The target is a DUF6894 family protein from Sphingomonas.

Target sequence: MPQFFLHLHECGRVTRDEEGFEFASVDDARQEAIRSARDIMCGTMHDGTLCLGCHIEVQDARGGPSFVVPFREAVRVSED

Starting antibody Fv, numbered sequentially along each chain: VH: DVQLQESGPGLVKPSQSLSLTCSVTGYPLNEYDKINWIRQFPGNKLEWMGYILYSGEIDYNPSLKNRVSITRDTSKNQFFLKLNSVTAEDTARYYCTRLDDDGLYWGQGTLVTVSA VL: DIVMTQSQKFMSTSVGDRVSITCKASQNVGKLLAWYQQKPGQSPKLLIYSVSTRDTGVPDRFTGSGSGTDFTLTINNMKSEDLADYFCQQNYISPQTFGAGTKLELK

Folding the sequences together gives this model.
């Protein structure tokens, strides 16, 4: 089963995923990255902070960096 | 069965561009499936040149960024490498690879010699 | 760029031997370390990824180990079909980079 690593990029800082995840597909890895971004954004909202410029880098262990999931794309932002 | 076949001119003159085609057959590519271009120099050294996703997202090796271009034609399942301003140091066997949910697949590679 | 160093360019071995090929990264690459096998006249073939996970169809005699910057590919019970070049690769930070390779030869 393919292994994926989800690295967190925050304002130039990178928190590397050292454990990795096993997913059947890249779509499953992308959904987990979205969920993780939302969890982080929920956590920082208590401090009044929301980092829409942050992202998660999704890597397939077999082929290097694959794509990023921007926090902005993990949520829908309304300005009404 | 998934297969990749590289093709293009085997001989290119210095200062010109080399242009290669990767033809992909087998089951269809999905949006996040990746095509890499990797070259192998005389003496066996391997260098990753860049990738393109089926969706069109691209990343290049910074050492080649000013010279390399990777593009695709999804209607033909073909992927293209262009390397500008070549020198003898660009003489190598050029491979394309496909990474999808089922595995990593390599073409046979095509030899490109840069010589006057 | 992360430099991958395989200090032995050639290794002499015999059928039945236990062979260990080393790879050192210039900085921590986590678990994003792969090994490739290339037989004469063939394309590279992915052998091991994530340090120790064998790709589909790879025999049990191939094992990977290590962490951080120091990694080892071990071949137990060497067979004549295992005579090849072996490359390590990191895909932790772009650009992905390869070691220069280790060629296994018969004694």
């Amino acid at each position: 089963m393919p292994q994926f690593f989800l690295h967190l990029h925050e304002c130039g800082r990178v928190t590397r995923d050292e454990e990795g995840f096993e997913f059947a597909s890249v779509d499953d890895a992308r959904q987990e990255a979205i969920r993780s971004a939302r969890d982080i954004m929920c956590g920082t909202m208590h401090d009044g902070t929301l980092c829409l410029g942050c992202h998660i880098e999704v890597q397939d262990a077999r082929g290097g960096p694959s794509f990023v999931v921007p926090f902005r794309e993990a949520v829908r932002v309304s300005e009404d | 069965d998934v297969q990749l076949q590289e093709s293009g001119p085997g001989l290119v003159k210095p200062s010109q561009s080399l242009s290669l085609t990767c033809s992909v057959t087998g089951y269809p590519l999905n949006e996040y499936d990746k095509i890499n271009w990797i070259r192998q120099f005389p003496g066996n050294k391997l260098e990753w040149m860049g990738y393109i996703l089926y969706s069109g997202e691209i990343d290049y090796n910074p050492s080649l960024k000013n010279r390399v271009s990777i593009t695709r034609d999804t209607s033909k399942n073909q992927f293209f490498l262009k390397l500008n301003s070549v020198t003898a140091e660009d003489t190598a066997r050029y491979y394309c690879t496909r990474l999808d949910d089922d595995g990593l697949y390599w073409g046979q590679g095509t030899l490109v010699t840069v010589s006057a | 760029d992360i430099v991958m160093t395989q200090s032995q360019k050639f290794m002499s071995t015999s059928v039945g031997d236990r062979v260990s090929i080393t790879c050192k990264a210039s900085q921590n690459v986590g678990k994003l370390l792969a090994w490739y096998q290339q037989k004469p006249g063939q394309s590279p073939k992915l052998l091991i990824y994530s340090v120790s996970t064998r790709d589909t169809g790879v025999p049990d005699r191939f094992t990977g180990s290590g962490s951080g910057t120091d990694f080892t590919l071990t071949i137990n019970n060497m067979k004549s079909e295992d005579l090849a070049d072996y490359f390590c690769q990191q895909n932790y930070i772009s650009p992905q980079t390869f070691g220069a390779g280790t060629k296994l030869e018969l004694k």

All structures and binding effects here come from computation, not measurement.

The first variant, heavy Tyr32 to Lys, is disfavored by the calculation. The tyrosine lies against target Val26, Arg30 and Phe67 and hydrogen-bonds to Arg30, whereas the mutant cannot be placed reliably. Lysine probably suffers from lacking a ring and bringing positive charge near arginine. The starting design remains the running best.

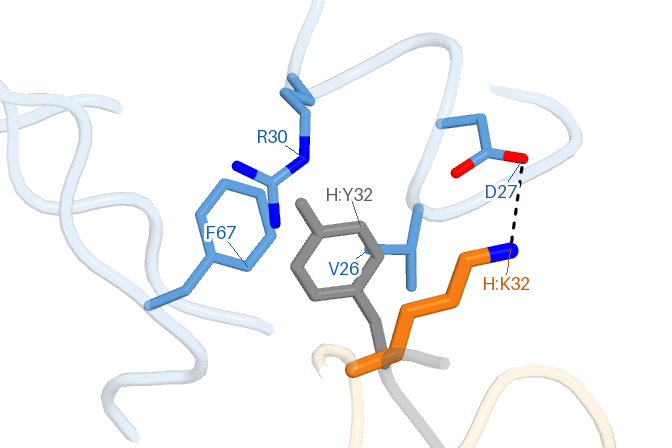
Heavy Tyr32 to Lys, with the old side chain gray, the new one orange, and target Val26, Asp27, Arg30 and Phe67 blue. In every panel, a dashed line is a polar contact in that particular model; only those that persist from model to model count as bonds in the text.

With heavy Leu53 to Gly and light Leu32 to Val, the modelled interface deteriorates sharply. Heavy Leu53 only grazes target Ser66 and Phe67, while light Leu32 rests on target Phe5, Gln59 and Ala61. No dependable pose emerges; lost nonpolar packing is plausible, but neither mutation is isolated.

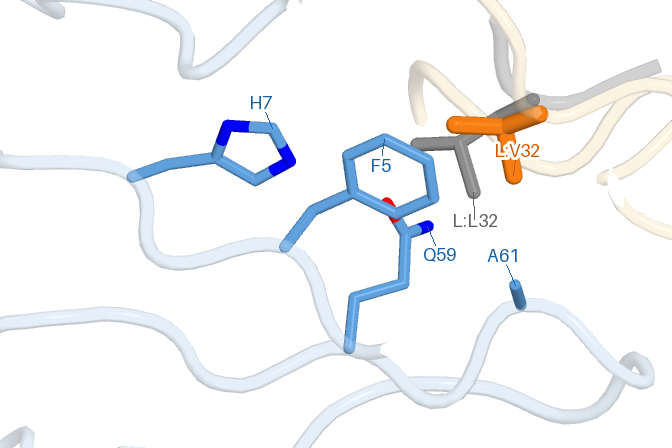
Light Leu32 to Val beside target Phe5, His7, Gln59 and Ala61.

Light Tyr49 to Arg with light Tyr92 to Arg comes out far behind in the prediction. The tyrosines lie against target Arg62 and Arg16, respectively. Arginines there could be repelled, though the new arrangement is too uncertain to tell.

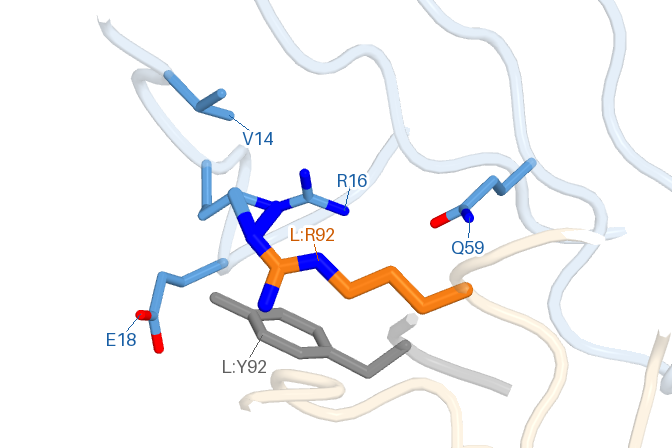
Light Tyr92 to Arg near target Val14, Arg16, Glu18 and Gln59.

Heavy Glu57 to Phe with heavy Leu104 to Ser is computed to be strongly unfavorable. The glutamate merely brushes target Ser66 to Val68, and the leucine target Arg62. Such marginal contacts do not explain why no credible pose remains.

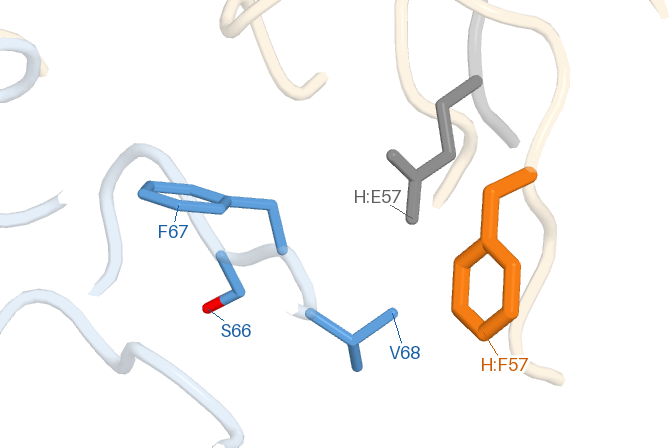
Heavy Glu57 to Phe near target Ser66, Phe67 and Val68.

Combining heavy Tyr51 to Asn, light Gly30 to Asn, light Tyr49 to Phe and light Tyr92 to Val is predicted to weaken binding. Gone are the rings that meet target Pro65 and Arg16, and the light Tyr49 hydroxyl that can bond to the target Met1 backbone. The glycine only skirts target Glu18. With the pose unresolved, no single mutation can be blamed.

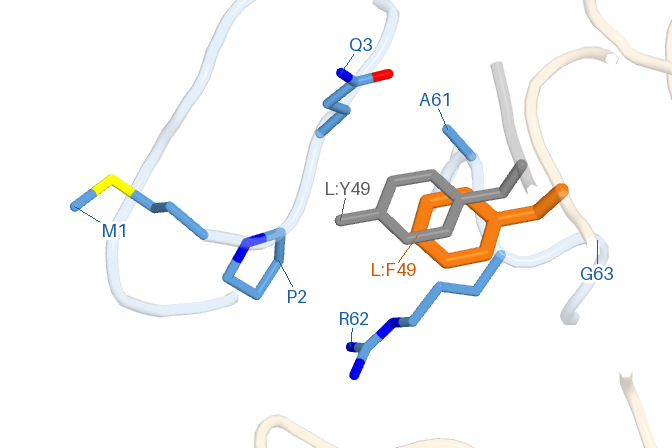
Light Tyr49 to Phe near target Met1, Gln3 and Arg62.

The calculation heavily disfavors heavy Leu53 to Tyr with heavy Leu104 to Lys. Both leucines are peripheral, and the variant has no trustworthy pose. Lysine near target Arg62 may be unwelcome, but the contacts settle little.

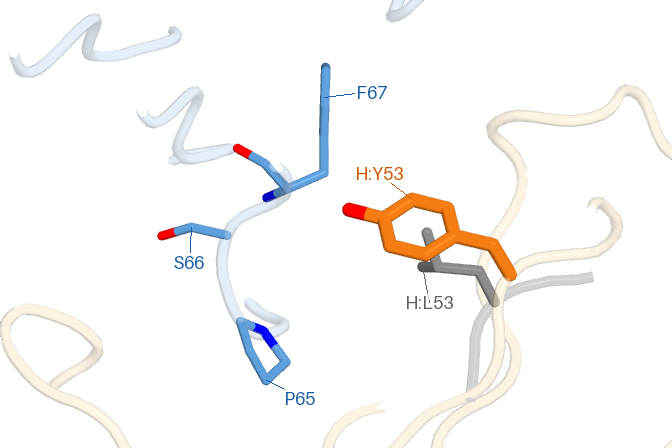
Heavy Leu53 to Tyr near target Pro65, Ser66 and Phe67.

With heavy Asp101 to Ser and light Gln96 to Tyr, the modelled interface improves. Heavy 101 trades contact with target Ser25 and a hydrogen bond to the Val26 backbone for packing against Val26. Light 96 gives up a bond to the target Gly63 backbone and leans on Pro65, a natural partner for an aromatic ring. Heavy Tyr32 also gains a bond to target Asp27, although other backbone bonds disappear. Both mutations enter the running best, with the credit undivided.

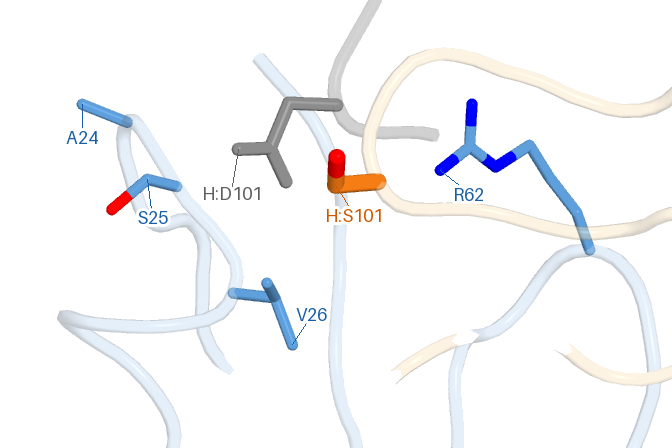
Heavy Asp101 to Ser near target Ser25, Val26 and Arg62.

Light Lys31 to Met with light Tyr92 to Asp falls far behind in the prediction and leaves the pose uncertain. The lysine forms a salt bridge with target Glu19, and the tyrosine engages target Arg16 and Glu18. Removing a positive charge and adding a negative one probably suits this acidic stretch poorly.

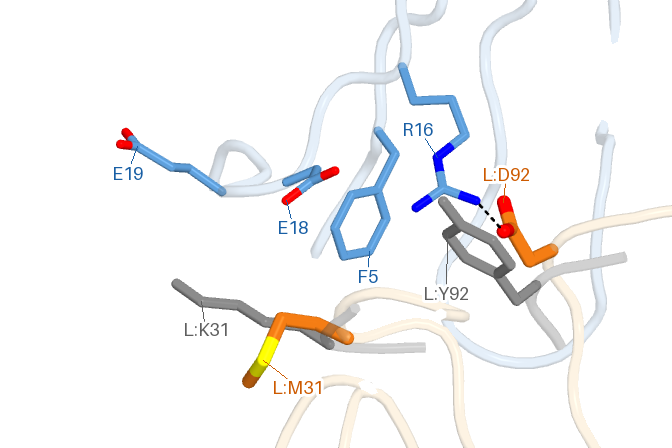
Light Lys31 to Met and Tyr92 to Asp near target Phe5, Arg16, Glu18 and Glu19.

Heavy Lys34 to Leu, heavy Asp102 to Tyr, light Tyr92 to Phe and light Ser94 to Pro are together favored by the calculation. Heavy 34 exchanges hydrogen bonds to the backbone of target Gly63 and Pro65 for packing on Gly64, perhaps sparing the cost of burying a charge. Light Phe92 loses the tyrosine's bond to target Glu18 but lies against both Arg16 and Glu18, while light Asn28 now bonds to that glutamate. Heavy Tyr102 and light Pro94 hardly reach the target. The whole set joins the running best.

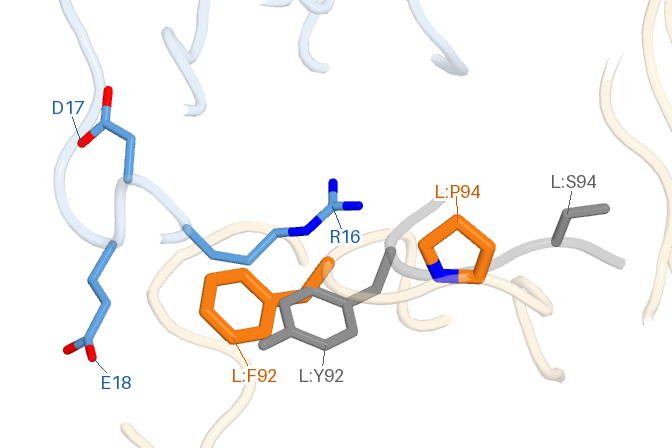
Light Tyr92 to Phe and Ser94 to Pro near target Arg16, Asp17 and Glu18.

Light Leu32 to Phe is predicted to weaken binding greatly. The leucine fits among target Phe5, Gln59 and Ala61, while phenylalanine yields no reliable pose. The site appears selective for shape, and a rigid ring may be too bulky.

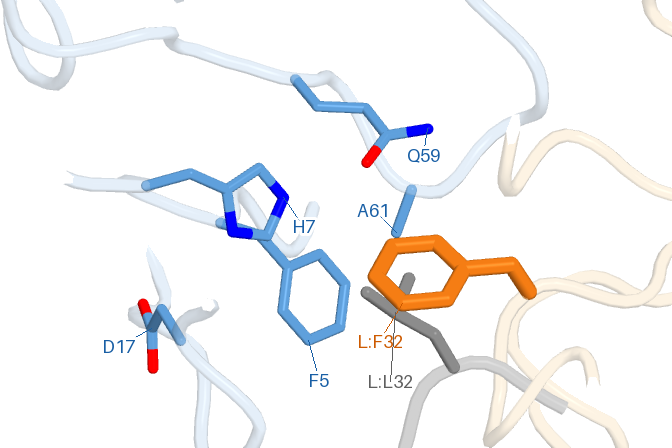
Light Leu32 to Phe among target Phe5, His7, Gln59 and Ala61.

Heavy Leu34 to Val with heavy Leu53 to Phe is computed to be unfavorable. Heavy 34 shifts from target Gly64 to Pro65, and heavy 53 spreads from Ser66 onto Pro65 and Phe67. However, hydrogen bonds from light Asn28, Thr53 and Asn91 to target Glu18, Gln3 and Ala61 are lost. The local gains seem to come at the light chain's expense.

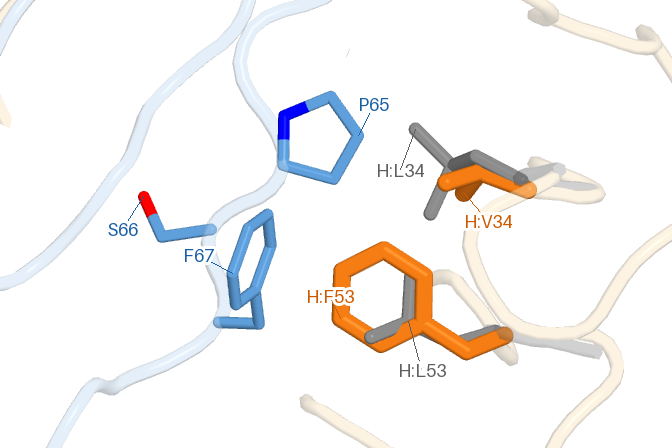
Heavy Leu53 to Phe and Leu34 to Val near target Pro65, Ser66 and Phe67, with the old binder laid onto the new pose.

Light Leu32 to Ile makes the modelled interface deteriorate severely. Isoleucine keeps target Phe5 but loses Gln59 and Ala61, and light Asn91 loses its bond to the Ala61 backbone. Since the two side chains are isomers, leucine's branching pattern seems to matter beyond its size or hydrophobicity.

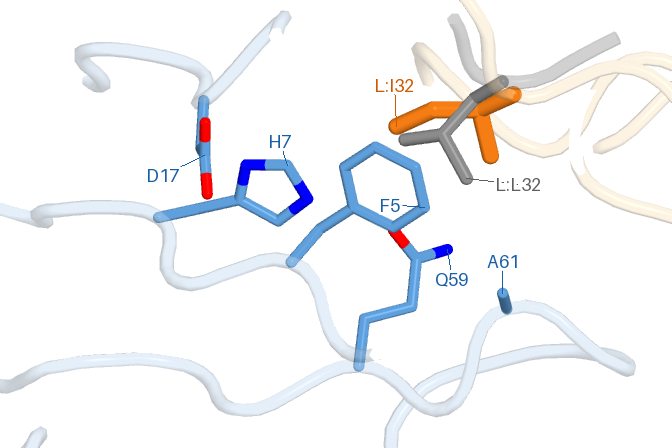
Light Leu32 to Ile among target Phe5, His7, Gln59 and Ala61.

A variant with heavy Tyr32 to His, heavy Leu99 to Ile, light Asn28 to Glu and light Tyr49 to Ile is strongly disfavored by the calculation. The histidine loses target Arg30. Both isoleucines retain only target Arg62, heavy 99 giving up Asp60 and Gly63, and light 49 giving up Ala61. The glutamate replaces a hydrogen bond to target Glu18 with a nearby like charge. Any of these could contribute.

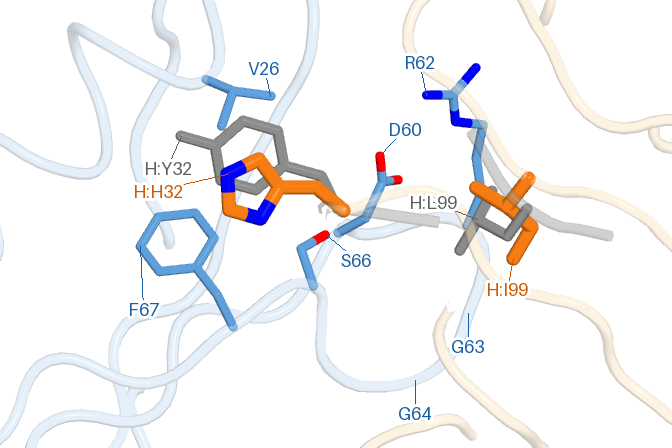
Heavy Tyr32 to His and Leu99 to Ile near target Val26, Asp60, Arg62 and Phe67.

Heavy Leu34 to Thr comes out ahead in the prediction. In place of packing on target Gly64, threonine hydrogen-bonds to the Pro65 backbone. Heavy Leu53 now meets Pro65, and heavy Tyr32 gains a backbone bond to target Ser66 and packing on Asp27, while losing its packing on Arg30. A small, uncharged donor apparently suits this exposed loop backbone. The variant becomes the running best.

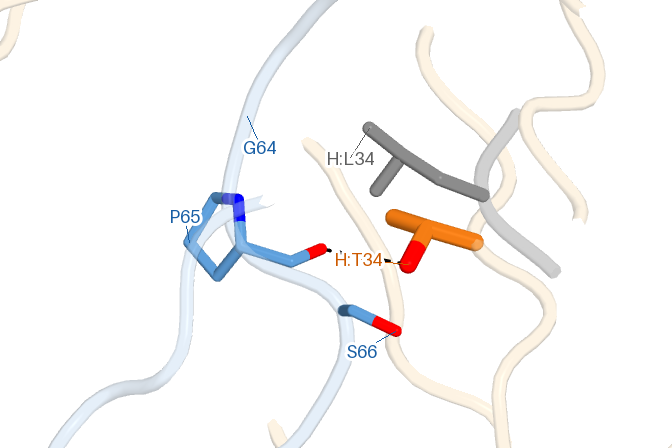
Heavy Leu34 to Thr near target Gly64, Pro65 and Ser66.

Heavy Tyr102 to Ile is computed to be about neutral. The tyrosine scarcely contacts target Arg62, and isoleucine bonds to it through the backbone, suggesting that the side chain matters little. The running best keeps tyrosine.

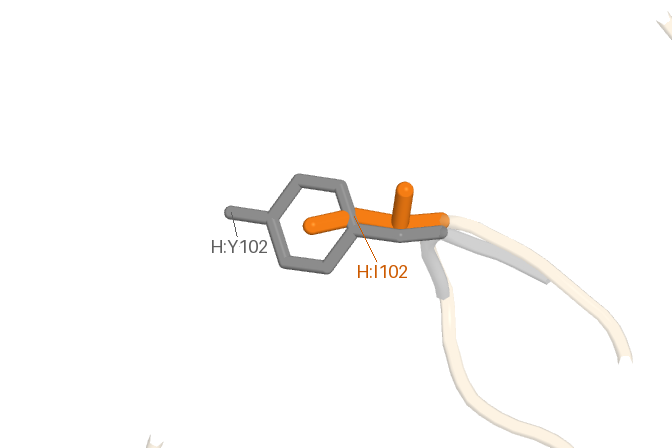
Heavy Tyr102 to Ile, with no target residue close enough to be drawn.

Heavy Glu31 to Arg leaves the modelled interface about as good as before. Glutamate forms a salt bridge with target Arg30 but sits near Asp27; arginine packs against Arg30 despite their like charges. Each charge has an unfavorable neighbor, which may explain the tie. Glutamate stays.

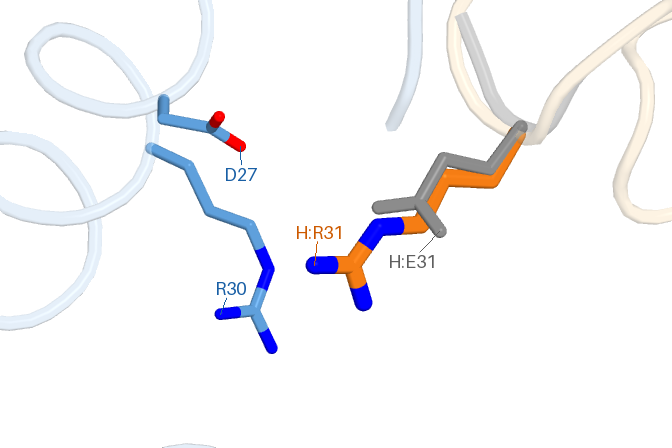
Heavy Glu31 to Arg near target Asp27 and Arg30.

Light Phe92 to Gly is predicted to weaken binding. The backbone bond to target Arg16 survives, but packing on Arg16 and Glu18 vanishes, as do the bonds from light Asn28 and Lys31 to Glu18. The ring probably helps hold this target loop against the light chain.

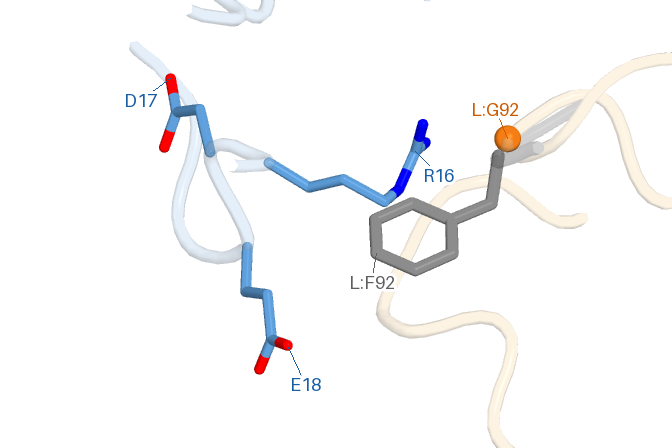
Light Phe92 to Gly near target Arg16, Asp17 and Glu18.

Heavy Tyr51 to Met with light Ile93 to Gln comes out roughly level in the prediction. The new side chains still rest on target Pro65 and Arg16, respectively, so these contacts appear tolerant, although light Leu32 loses target Ala61. Neither mutation is kept.

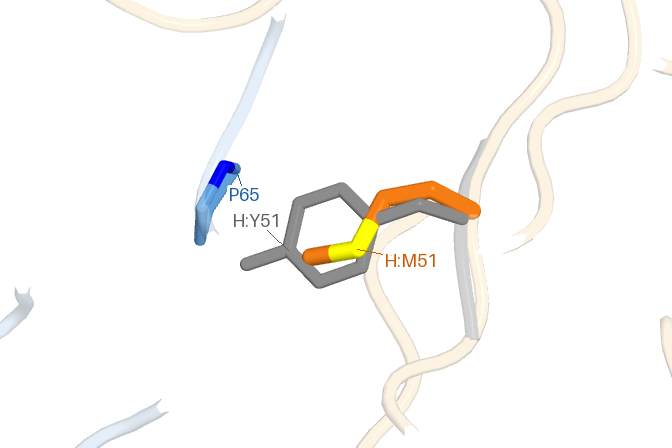
Heavy Tyr51 to Met beside target Pro65.

The best design overall is the variant that introduces heavy Thr34. It also carries heavy Ser101 and Tyr102 and light Phe92, Pro94 and Tyr96, and is predicted to be far better than the start, with a confidently modelled interface.

Final sequence: VH: DVQLQESGPGLVKPSQSLSLTCSVTGYPLNEYDTINWIRQFPGNKLEWMGYILYSGEIDYNPSLKNRVSITRDTSKNQFFLKLNSVTAEDTARYYCTRLDSYGLYWGQGTLVTVSA VL: DIVMTQSQKFMSTSVGDRVSITCKASQNVGKLLAWYQQKPGQSPKLLIYSVSTRDTGVPDRFTGSGSGTDFTLTINNMKSEDLADYFCQQNFIPPYTFGAGTKLELK

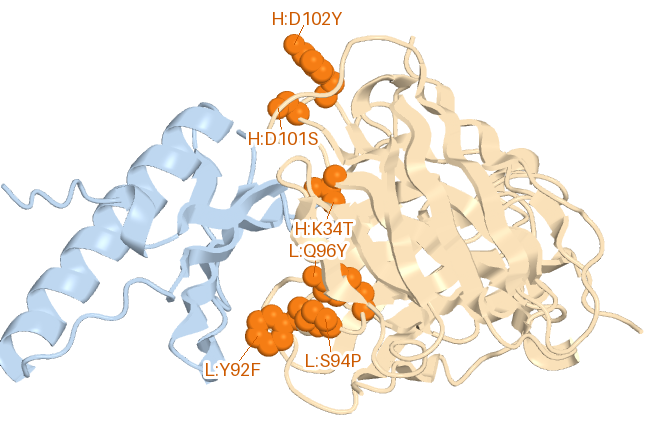
The final complex, with the target pale blue, the binder pale orange and side chains that differ from the start as orange spheres.

Against this target, the predictions favor leucine at light 32, fitted among target Phe5, Gln59 and Ala61, and an aromatic ring at light 92 against target Arg16 and Glu18. They favor tyrosine at heavy 32, spanning target Val26, Asp27, Arg30 and Phe67, and a small hydroxyl side chain at heavy 34 for the target Pro65 backbone. On weaker evidence from combined mutations, they support heavy Leu99 and light Tyr49 around target Arg62, light Tyr96 by target Pro65 with serine at heavy 101, and light Asn28 and Lys31 beside the target's acidic loop. Heavy 31 and 102 appear more permissive. The changes to avoid are reshaping light Leu32, removing the ring at light 92, putting lysine at heavy 32 and, more tentatively, adding negative charge near target Glu18 or positive charge near target Arg16 and Arg62.